# Mutating an antibody Fv against translation initiation factor 1A

The target was translation initiation factor 1A from the TACK group.

Target sequence (residues named without a prefix): MSKRKEDREEVERSLDAEMEELLPADELEIFGRVLEPLGKGHFRVECIDNLIRICRVRGKLRGRRAWIKRGDIVLISLWPFQRTKGDIVVRYDRQQVEWLIEKGYIPRDWATLEEG

Starting Fv (heavy chain H: and light chain L:, each numbered sequentially): VH: QVQLQQSAAELARPGASVKMSCKASGYDFTFYVMHWIKQRPGQGLEWIGYIFPQLNIIEYNQKFRDKTTLTADKSSSTAYMQLSSLTSEDSAVYYCARLGSGESANDYWGQGTLVTVSA VL: QAVVTQESALTTSPGETVTLTCRSSTGALDDDVLANWVQEKPDHLFTGLIGGNSNRLPGVPARFSGSLIGDKAALTITGAQTEDEAIYFCALISVENTVFGGGTKLTVL

Here is the predicted structure of the unmutated complex.
Amino acid sequence: MSKRKEDREEVERSLDAEMEELLPADELEIFGRVLEPLGKGHFRVECIDNLIRICRVRGKLRGRRAWIKRGDIVLISLWPFQRTKGDIVVRYDRQQVEWLIEKGYIPRDWATLEEG
Amino acid sequence: QVQLQQSAAELARPGASVKMSCKASGYDFTFYVMHWIKQRPGQGLEWIGYIFPQLNIIEYNQKFRDKTTLTADKSSSTAYMQLSSLTSEDSAVYYCARLGSGESANDYWGQGTLVTVSA
Amino acid sequence: QAVVTQESALTTSPGETVTLTCRSSTGALDDDVLANWVQEKPDHLFTGLIGGNSNRLPGVPARFSGSLIGDKAALTITGAQTEDEAIYFCALISVENTVFGGGTKLTVL
């Protein structure tokens, strides 16, 4: 096998394995796209069900590693007793968003909200 | 072209159950919430509940929680509503209405299913 | 449970501007609640007009606009026409609940 073919196959396996850890773990996790910041780490998010939730950044996504902005595709952990609210627990990069679209997890037109 | 085609009128007796359908076409059924709405003659609109087919997420108006069952069949792009323990108060026209993307709007409505409950 | 209140009836004339309002018994609309406006014409013909408080749906004439005014949702018809005579419902839509108002009968004379 050529080195280039081996590298491509290894990247593909790595992405599939990576995404298994980043998909919804249960019915309390849902995909969303960020519409706008509301201040104090809160965001208006349109979820895959076309309903709006007010979400905040929690845990590992706080600080320098997480820069949540309009158009970002995210995973929301819904609050069990207040489903109008949630926590942003994953921010998908461009390669991961393309993977989600290819596998049918999110609609293709979600990738076109980058201008805001 | 988005279309919502509802099943035919139902005539039922008190205590029976009816199950009506709403067949969607012209869009990806699984990515849109479907609302169900009741209208009694000469009266306004009453929200019954919704189903999001992709994740089978269902919400009910509490008034209808014990009256209704919402389901969806993704392979046929069809939403269903079952009404149980029928009374004369259930005589109405029932609509399905899609919740559209881009700021949540009931953009397309079915033609309605008339349910008549008579002794 | 929240009650959504609309004017029961309004009368206007062709060419006039009329505003219909929609208020929740719980006060100002939360950030996760969206107003939706629907027109009912004879024979139970329902047409969506406005979603997301202010977004006009495709094919809806430009004379229809939606807004939030204070703690109310509003539907404004700028330059009303005789075919606008109808019943107008607002709906307040959230993840956990949707509540329709009682509807406003608009007469255009």
């Amino acid at each position: 096998m050529s080195k280039r073919k081996e590298d491509r196959e290894e990247v593909e396996r790595s992405l599939d394995a990576e995404m298994e850890e980043l998909l919804p773990a249960d019915e309390l996790e849902i995909f969303g796209r960020v519409l706008e910041p509301l201040g104090k780490g809160h965001f208006r998010v349109e979820c895959i069900d076309n309903l709006i939730r007010i979400c905040r950044v929690r845990g590992k996504l706080r600080g320098r590693r997480a820069w949540i902005k309009r158009g970002d595709i995210v995973l929301i952990s819904l609050w069990p007793f207040q489903r109008t609210k949630g926590d942003i627990v994953v921010r998908y990069d461009r390669q991961q968003v393309e993977w989600l679209i290819e596998k049918g997890y999110i609609p293709r037109d979600w990738a076109t909200l980058e201008e805001g | 072209q988005v279309q919502l085609q509802q099943s035919a009128a139902e005539l039922a007796r008190p205590g029976a159950s009816v199950k009506m359908s709403c067949k969607a076409s012209g869009y990806d059924f699984t990515f849109y919430v479907m609302h169900w709405i009741k209208q009694r003659p000469g009266q306004g609109l009453e929200w019954i509940g919704y189903i999001f087919p992709q994740l089978n997420i269902i919400e009910y108006n509490q008034k209808f929680r014990d009256k209704t069952t919402l389901t969806a069949d993704k392979s046929s792009s069809t939403a269903y509503m079952q009404l149980s323990s029928l009374t004369s108060e259930d005589s109405a026209v029932y609509y399905c209405a899609r919740l559209g993307s881009g700021e949540s709007a009931n953009d397309y409505w079915g033609q309605g299913t008339l349910v008549t409950v008579s002794a | 449970q929240a009650v959504v209140t609309q004017e029961s009836a309004l009368t206007t004339s062709p060419g006039e501007t009329v505003t219909l309002t929609c208020r929740s018994s719980t006060g100002a609309l939360d950030d996760d609640v969206l107003a939706n406006w629907v027109q009912e014409k004879p024979d139970h013909l329902f047409t969506g007009l406005i979603g997301g408080n202010s977004n006009r749906l495709p094919g809806v004439p430009a004379r229809f606009s939606g807004s939030l005014i204070g703690d109310k949702a509003a539907l404004t018809i700028t330059g009303a026409q005789t075919e606008d005579e109808a019943i107008y419902f607002c709906a307040l839509i959230s993840v956990e609940n949707t509540v329709f108002g009682g509807g406003t009968k608009l007469t255009v004379l």

Every structure and outcome here came from computational prediction, and none was measured in a laboratory.

## 1. H:L55F/H:E59S/L:I93L

In CDR-H2, H:L55 rested against target I30 and H:E59 formed a salt bridge with R83, while L:I93 in CDR-L3 grazed L51. The predicted effect was strongly negative, and the starting design remained the current lead. No reliable binding pose emerged. Removing the salt bridge or enlarging H:L55 may have contributed.

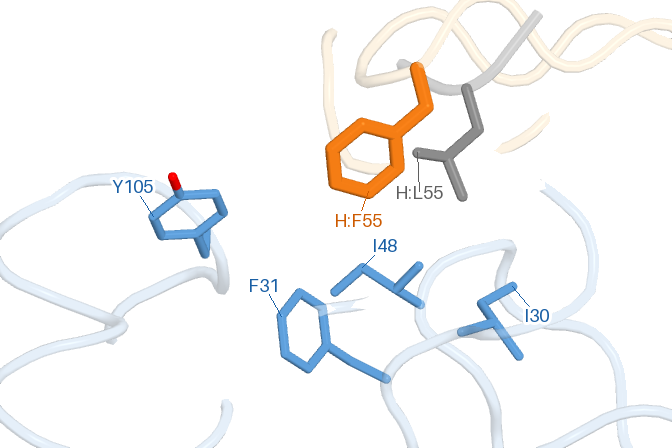
H:L55F near target I30, F31, I48 and Y105, with the old side chain gray, the new one orange and target residues blue. Only one of the repeated predictions is pictured each time, with dashes for its possible hydrogen bonds; the discussion ignores those that don't recur across predictions.

## 2. L:D31L/L:L34I

Both positions lay in CDR-L1, where L:D31 paired with the charge of R44 and touched I54, and L:L34 leaned on I52. This candidate brought a predicted gain and became the current lead. L:L31 contacted L38 and I54 and hydrogen-bonded to R44 through backbone, while L:I34 kept I52. Elsewhere, H:S101 gained a hydrogen bond to E46. Extra nonpolar contact plausibly outweighed the lost salt bridge, although neither mutation was tried alone.

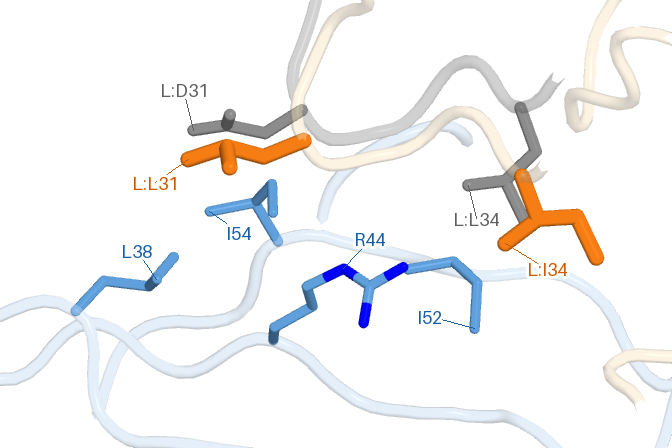
L:D31L/L:L34I beside target L38, R44, I52 and I54.

## 3. H:L55F/L:V33Q/L:S94F

H:L55 lay against I30, whereas L:V33 in CDR-L1 and L:S94 in CDR-L3 only brushed R44 and L51, respectively. A large predicted loss followed. L:F94 reached T84, but H:F55 and L:Q33 found no stable partner, and H:Y32 lost N50. The phenylalanine ring may have fitted poorly where leucine had met I30.

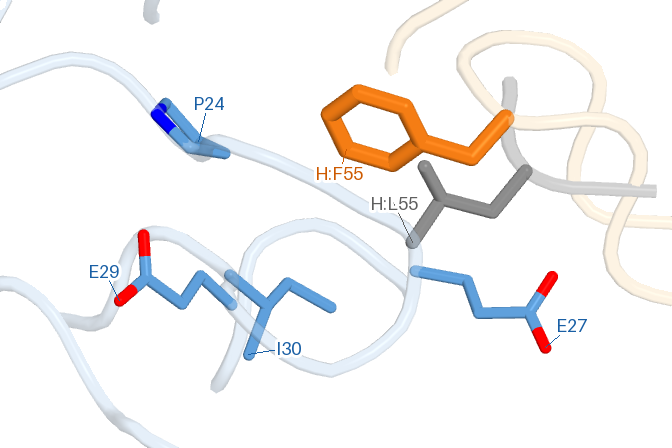
H:L55F with target P24, E27, E29 and I30.

## 4. H:Y50F/H:S104D/L:V33I

H:Y50 in CDR-H2 touched L51, H:S104 in CDR-H3 hydrogen-bonded to R33, and L:V33 skimmed R44. The predicted effect was negative. H:F50 and L:I33 preserved their contacts, but H:D104 hardly reached R33 or E46. Although H:V33 picked up N50, H:Y32 lost it and L:E96 left T84. The missing hydrogen bond may have mattered in this setting.

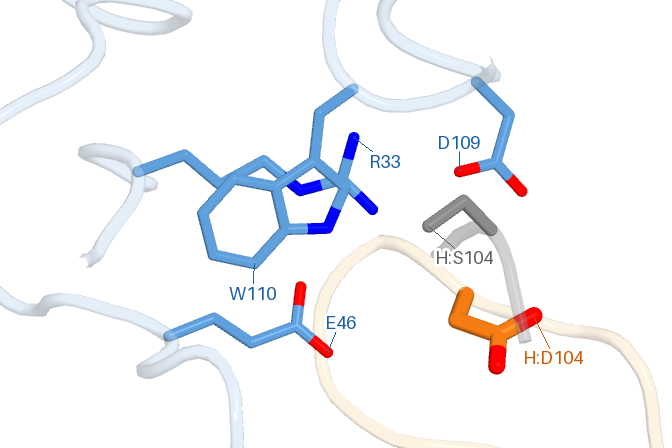
H:S104D among target R33, E46, D109 and W110.

## 5. H:S101Q/H:S104K

These CDR-H3 serines hydrogen-bonded to the target strands, H:S101 to E46 and H:S104 to R33. Replacing both gave a predicted loss. H:Q101 instead contacted N50 and L51, bonding to the N50 backbone, and H:K104 only grazed E114 and E115. The longer side chains apparently failed to make up for the short hydrogen bonds they replaced.

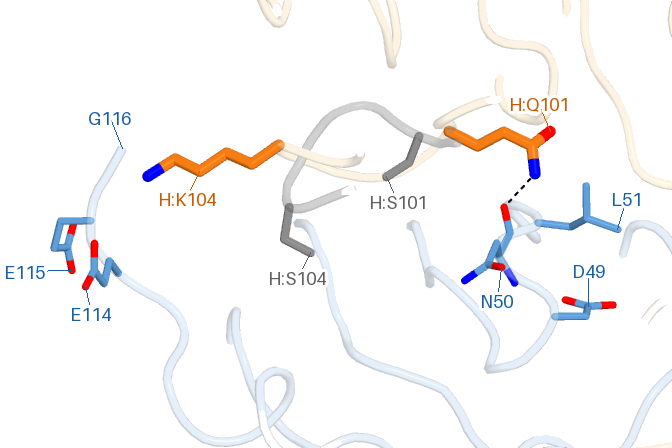
H:S101Q/H:S104K near target D49, N50, L51, E114 and E115, with the old binder laid onto the new pose.

## 6. H:V33F/H:I57V/H:E103N

H:V33 in CDR-H1 sat against D49, and H:I57 in CDR-H2 brushed R83. In CDR-H3, H:E103 touched L35 and formed a salt bridge with R70. The result was a large predicted loss, with no dependable pose. Phenylalanine might have crowded the D49 loop, but the cause could not be assigned.

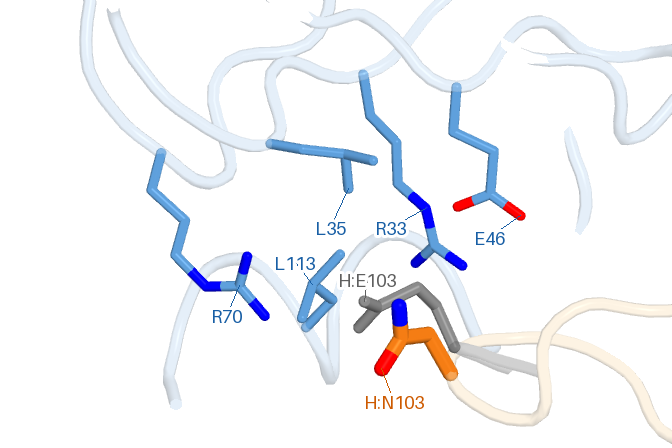
H:E103N near target R33, L35, E46 and R70, with the variant laid onto the earlier design's pose.

## 7. H:F31S/L:L31Y/L:D32F

H:F31 in CDR-H1 nestled among I48, Y105, I106 and P107. In CDR-L1, L:L31 met L38, I54 and R44, while L:D32 lightly touched I52, I54 and T84. Together, the mutations had a negative predicted effect. L:Y31 retained its partners and L:F32 settled against I54 and T84, but H:S31 scarcely reached I48. Stripping the ring from that hydrophobic cluster was the likeliest cost.

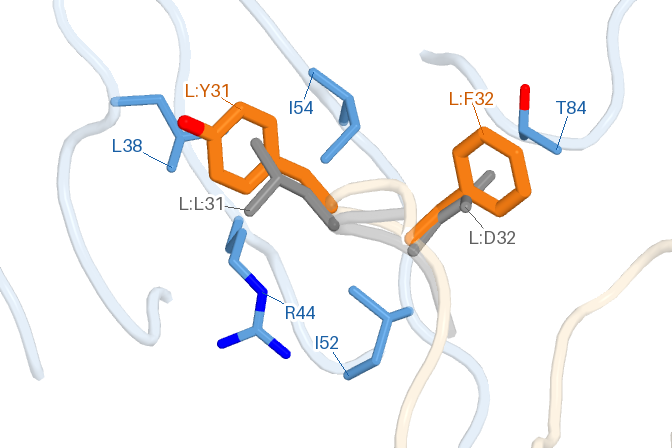
L:L31Y/L:D32F against target L38, R44, I52, I54 and T84.

## 8. H:Y50L/H:L55F/H:E103D

H:Y50 contacted L51, H:L55 contacted I30, and H:E103 engaged L35 and R70. The predicted loss was large. H:D103 kept both partners and added L113, yet neither H:L50 nor H:F55 held a lasting contact. H:Y32 and L:E96 also lost N50 and T84, respectively. This pointed toward the CDR-H2 mutations, especially as every candidate carrying H:L55F had fared poorly.

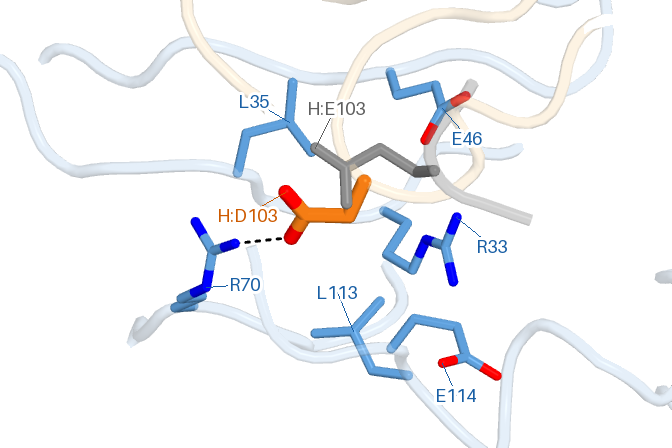
H:E103D with target R33, L35, E46, R70 and L113.

## 9. L:S94I/L:V95Y/L:E96S

Along CDR-L3, L:S94 grazed L51, L:V95 fitted against L51, R53 and T84, and L:E96 touched T84. Rewriting this stretch had a strongly negative predicted effect and left the pose uncertain. Tyrosine may have been too bulky for the valine's niche, or the combined changes may have reshaped the loop.

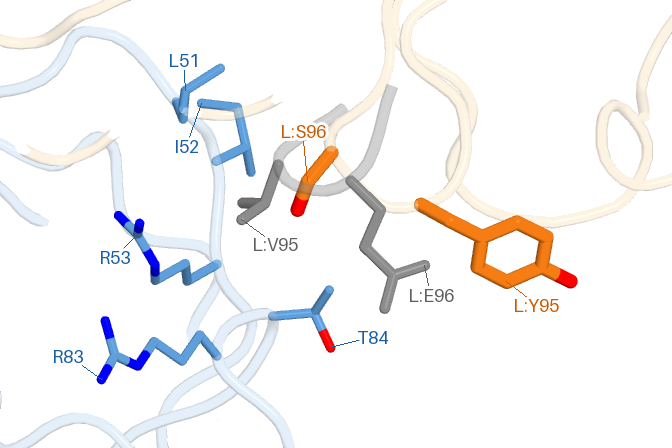
L:V95Y/L:E96S near target L51, R53, R83 and T84, with the variant laid onto the earlier design's pose.

## 10. H:F52L/H:L55I/L:L31E

In CDR-H2, H:F52 covered I48 and D49, and H:L55 met I30; L:L31 engaged L38, I54 and R44. This candidate showed a large predicted loss. H:L52 retained only D49, and H:I55 touched E27 instead of I30. L:E31 kept the earlier contacts without forming a salt bridge to R44. Reduced hydrophobic contact and a charge beside L38 and I54 were both plausible penalties.

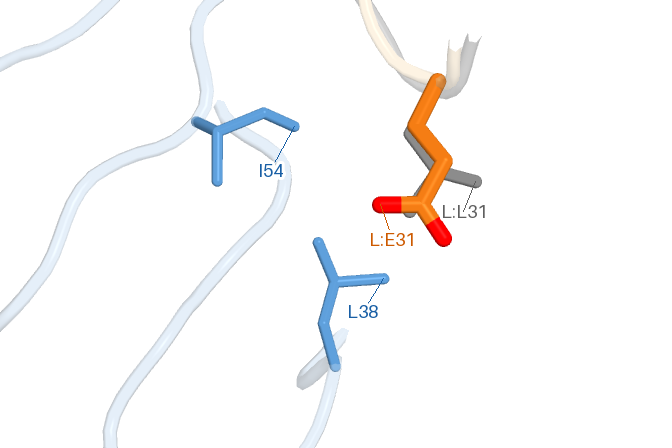
L:L31E beside target L38 and I54.

## 11. H:G102A/H:E103M/H:S104D

Within CDR-H3, H:G102 had no consistent partner, H:E103 engaged L35 and R70, and H:S104 hydrogen-bonded to R33. The predicted effect was positive, making this the current lead. H:A102 touched L35, and H:M103 spread across R33, L35, E46, W110 and L113; both made backbone hydrogen bonds with E46. L:D32 also settled onto I52, though H:Y32 lost N50.

Methionine's flexible, nonpolar chain probably suited this surface well enough to offset the lost salt bridge. H:D104 lay near the like-charged D109 and had also appeared in candidate 4, so it may merely have been tolerated.

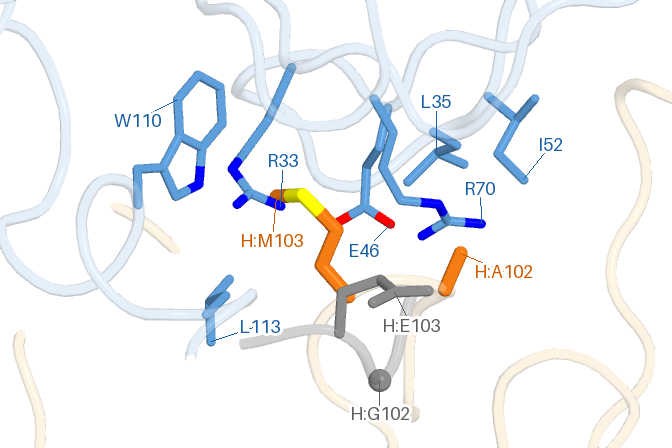
H:G102A/H:E103M among target R33, L35, E46, R70, W110 and L113.

## 12. H:V33L/H:D107S/L:D32V

H:V33 touched D49 and made a backbone hydrogen bond with N50, H:D107 in CDR-H3 had no regular contact, and L:D32 lay against I52, I54 and T84. A predicted gain made this candidate the current lead. H:L33 extended its packing to N50 and L51, L:V32 added R53, and H:S107 stayed unengaged. H:Q54 gained a hydrogen bond to the G104 backbone, while L:V95 lost R53 but gained a backbone hydrogen bond with R83. Leucine's extra reach and the removal of a charge beside the target isoleucines could each have helped.

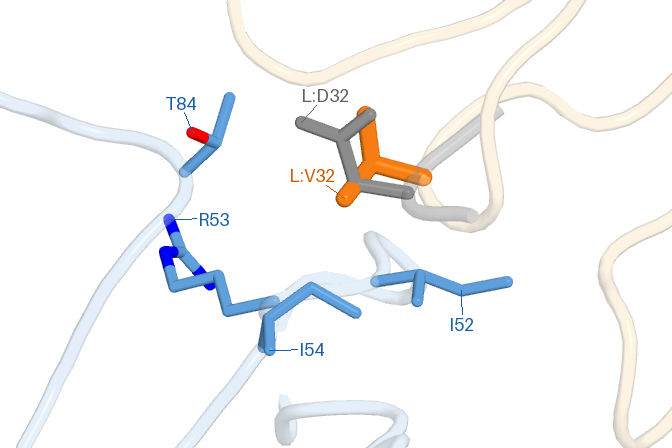
L:D32V against target I52, R53, I54 and T84.

## 13. H:F31P/H:L33S/H:S101R

H:F31 occupied the cluster around I48 and Y105, and H:L33 covered D49 through L51; both made backbone hydrogen bonds with N50. H:S101 bonded to E46 and touched N50. The predicted effect was sharply negative, and no trustworthy pose was found. Proline lacks both the aromatic ring and a backbone NH, and serine offers little packing, so CDR-H1 probably lost much of its hold.

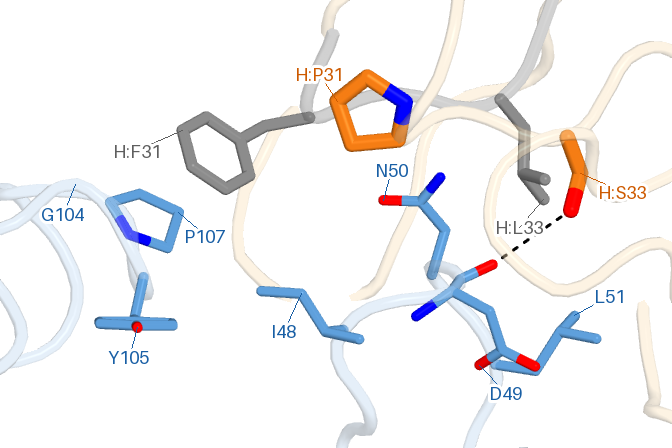
H:F31P/H:L33S near target I48, D49, N50, L51, Y105 and P107.

## 14. H:F52N/L:V95Q

H:F52 lay over I48 and D49, while L:V95 contacted L51, R83 and T84. These mutations produced a large predicted loss, without a well-defined pose. Both put polar amides where nonpolar groups had been, and burying an amide without hydrogen-bond partners is generally costly.

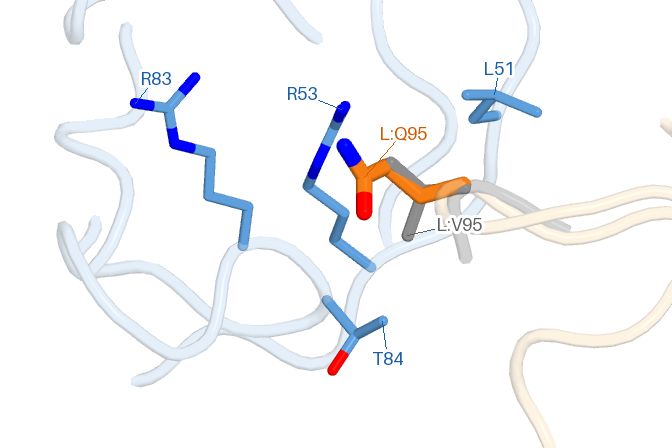
L:V95Q near target L51, R53, R83 and T84.

## 15. H:L33I/H:F52Y/L:I93G

H:L33 and H:F52 shared the target stretch from I48 to L51, and L:I93 just reached L51. The predicted effect was strongly negative. With no credible pose, the contacts offered no explanation. Altered branching, an added hydroxyl or a more flexible CDR-L3 might each have disturbed the fit.

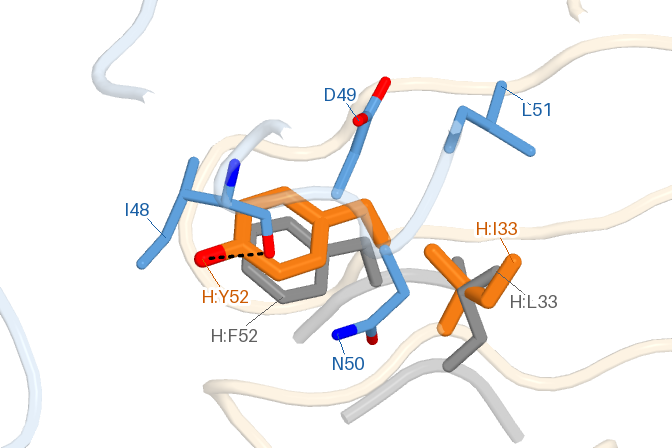
H:L33I/H:F52Y beside target I48, D49, N50 and L51.

## 16. H:L33K/H:S101T

H:L33 packed along D49, N50 and L51, and H:S101 touched N50 while hydrogen-bonding to E46. A large predicted loss resulted. H:K33 bonded to the D49 backbone and kept the N50 hydrogen bond, but lost leucine's packing. H:T101 retained only N50. The H:Y50 contact with L51, the H:E59 salt bridge with R83 and the L:L31 packing on R44 also vanished, suggesting that the disturbance had spread across the interface.

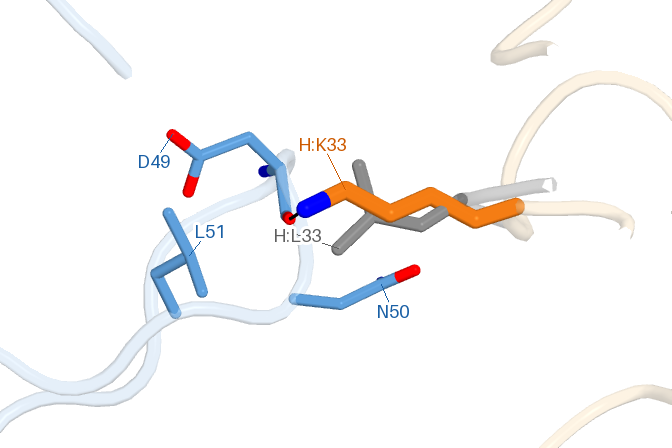
H:L33K with target D49, N50 and L51.

## The final design

Candidate 12 was the best overall, with a confidently modelled interface and a large predicted gain over the start. It carried H:V33L/H:G102A/H:E103M/H:S104D/H:D107S and L:D31L/L:D32V/L:L34I.

Final sequence: VH: QVQLQQSAAELARPGASVKMSCKASGYDFTFYLMHWIKQRPGQGLEWIGYIFPQLNIIEYNQKFRDKTTLTADKSSSTAYMQLSSLTSEDSAVYYCARLGSAMDANSYWGQGTLVTVSA VL: QAVVTQESALTTSPGETVTLTCRSSTGALDLVVIANWVQEKPDHLFTGLIGGNSNRLPGVPARFSGSLIGDKAALTITGAQTEDEAIYFCALISVENTVFGGGTKLTVL

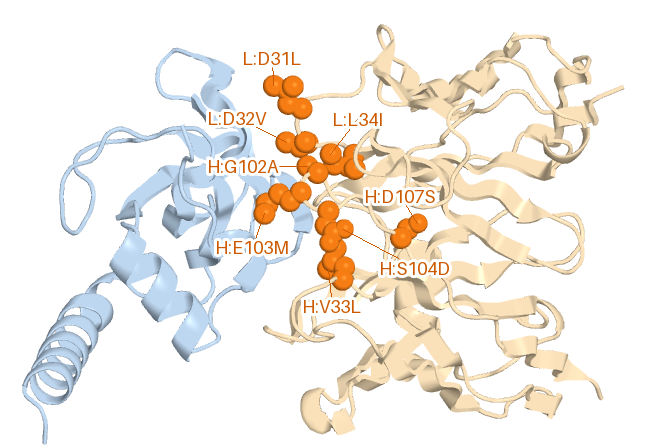
The whole final complex, with the target pale blue, the binder pale orange and side chains that differ from the start as orange spheres.

## What the target wants from a binder

The predictions favored close nonpolar packing around the target stretch from I48 to I54. This meant phenylalanine at H:31 against I48 and Y105 through P107, phenylalanine at H:52 over I48 and D49, and leucine at H:33 and tyrosine at H:50 against L51. The light chain contributed aliphatic residues: L:L31, L:V32 and L:I34 across L38, I52 and I54, and L:V95 between L51 and T84.

In CDR-H3, the predictions favored small H:A102 and flexible H:M103 over L35, with H:S101 and the loop backbone hydrogen-bonding to E46. The H:E59 salt bridge to R83 persisted, whereas those to R44 and R70 proved dispensable.

The predictions disfavored candidates that removed the CDR-H1 or CDR-H2 aromatics, replaced H:L55, put polar or aromatic residues at H:33 or L:95, or changed H:S101. Because mutations always came in groups, these preferences were inferences from combinations.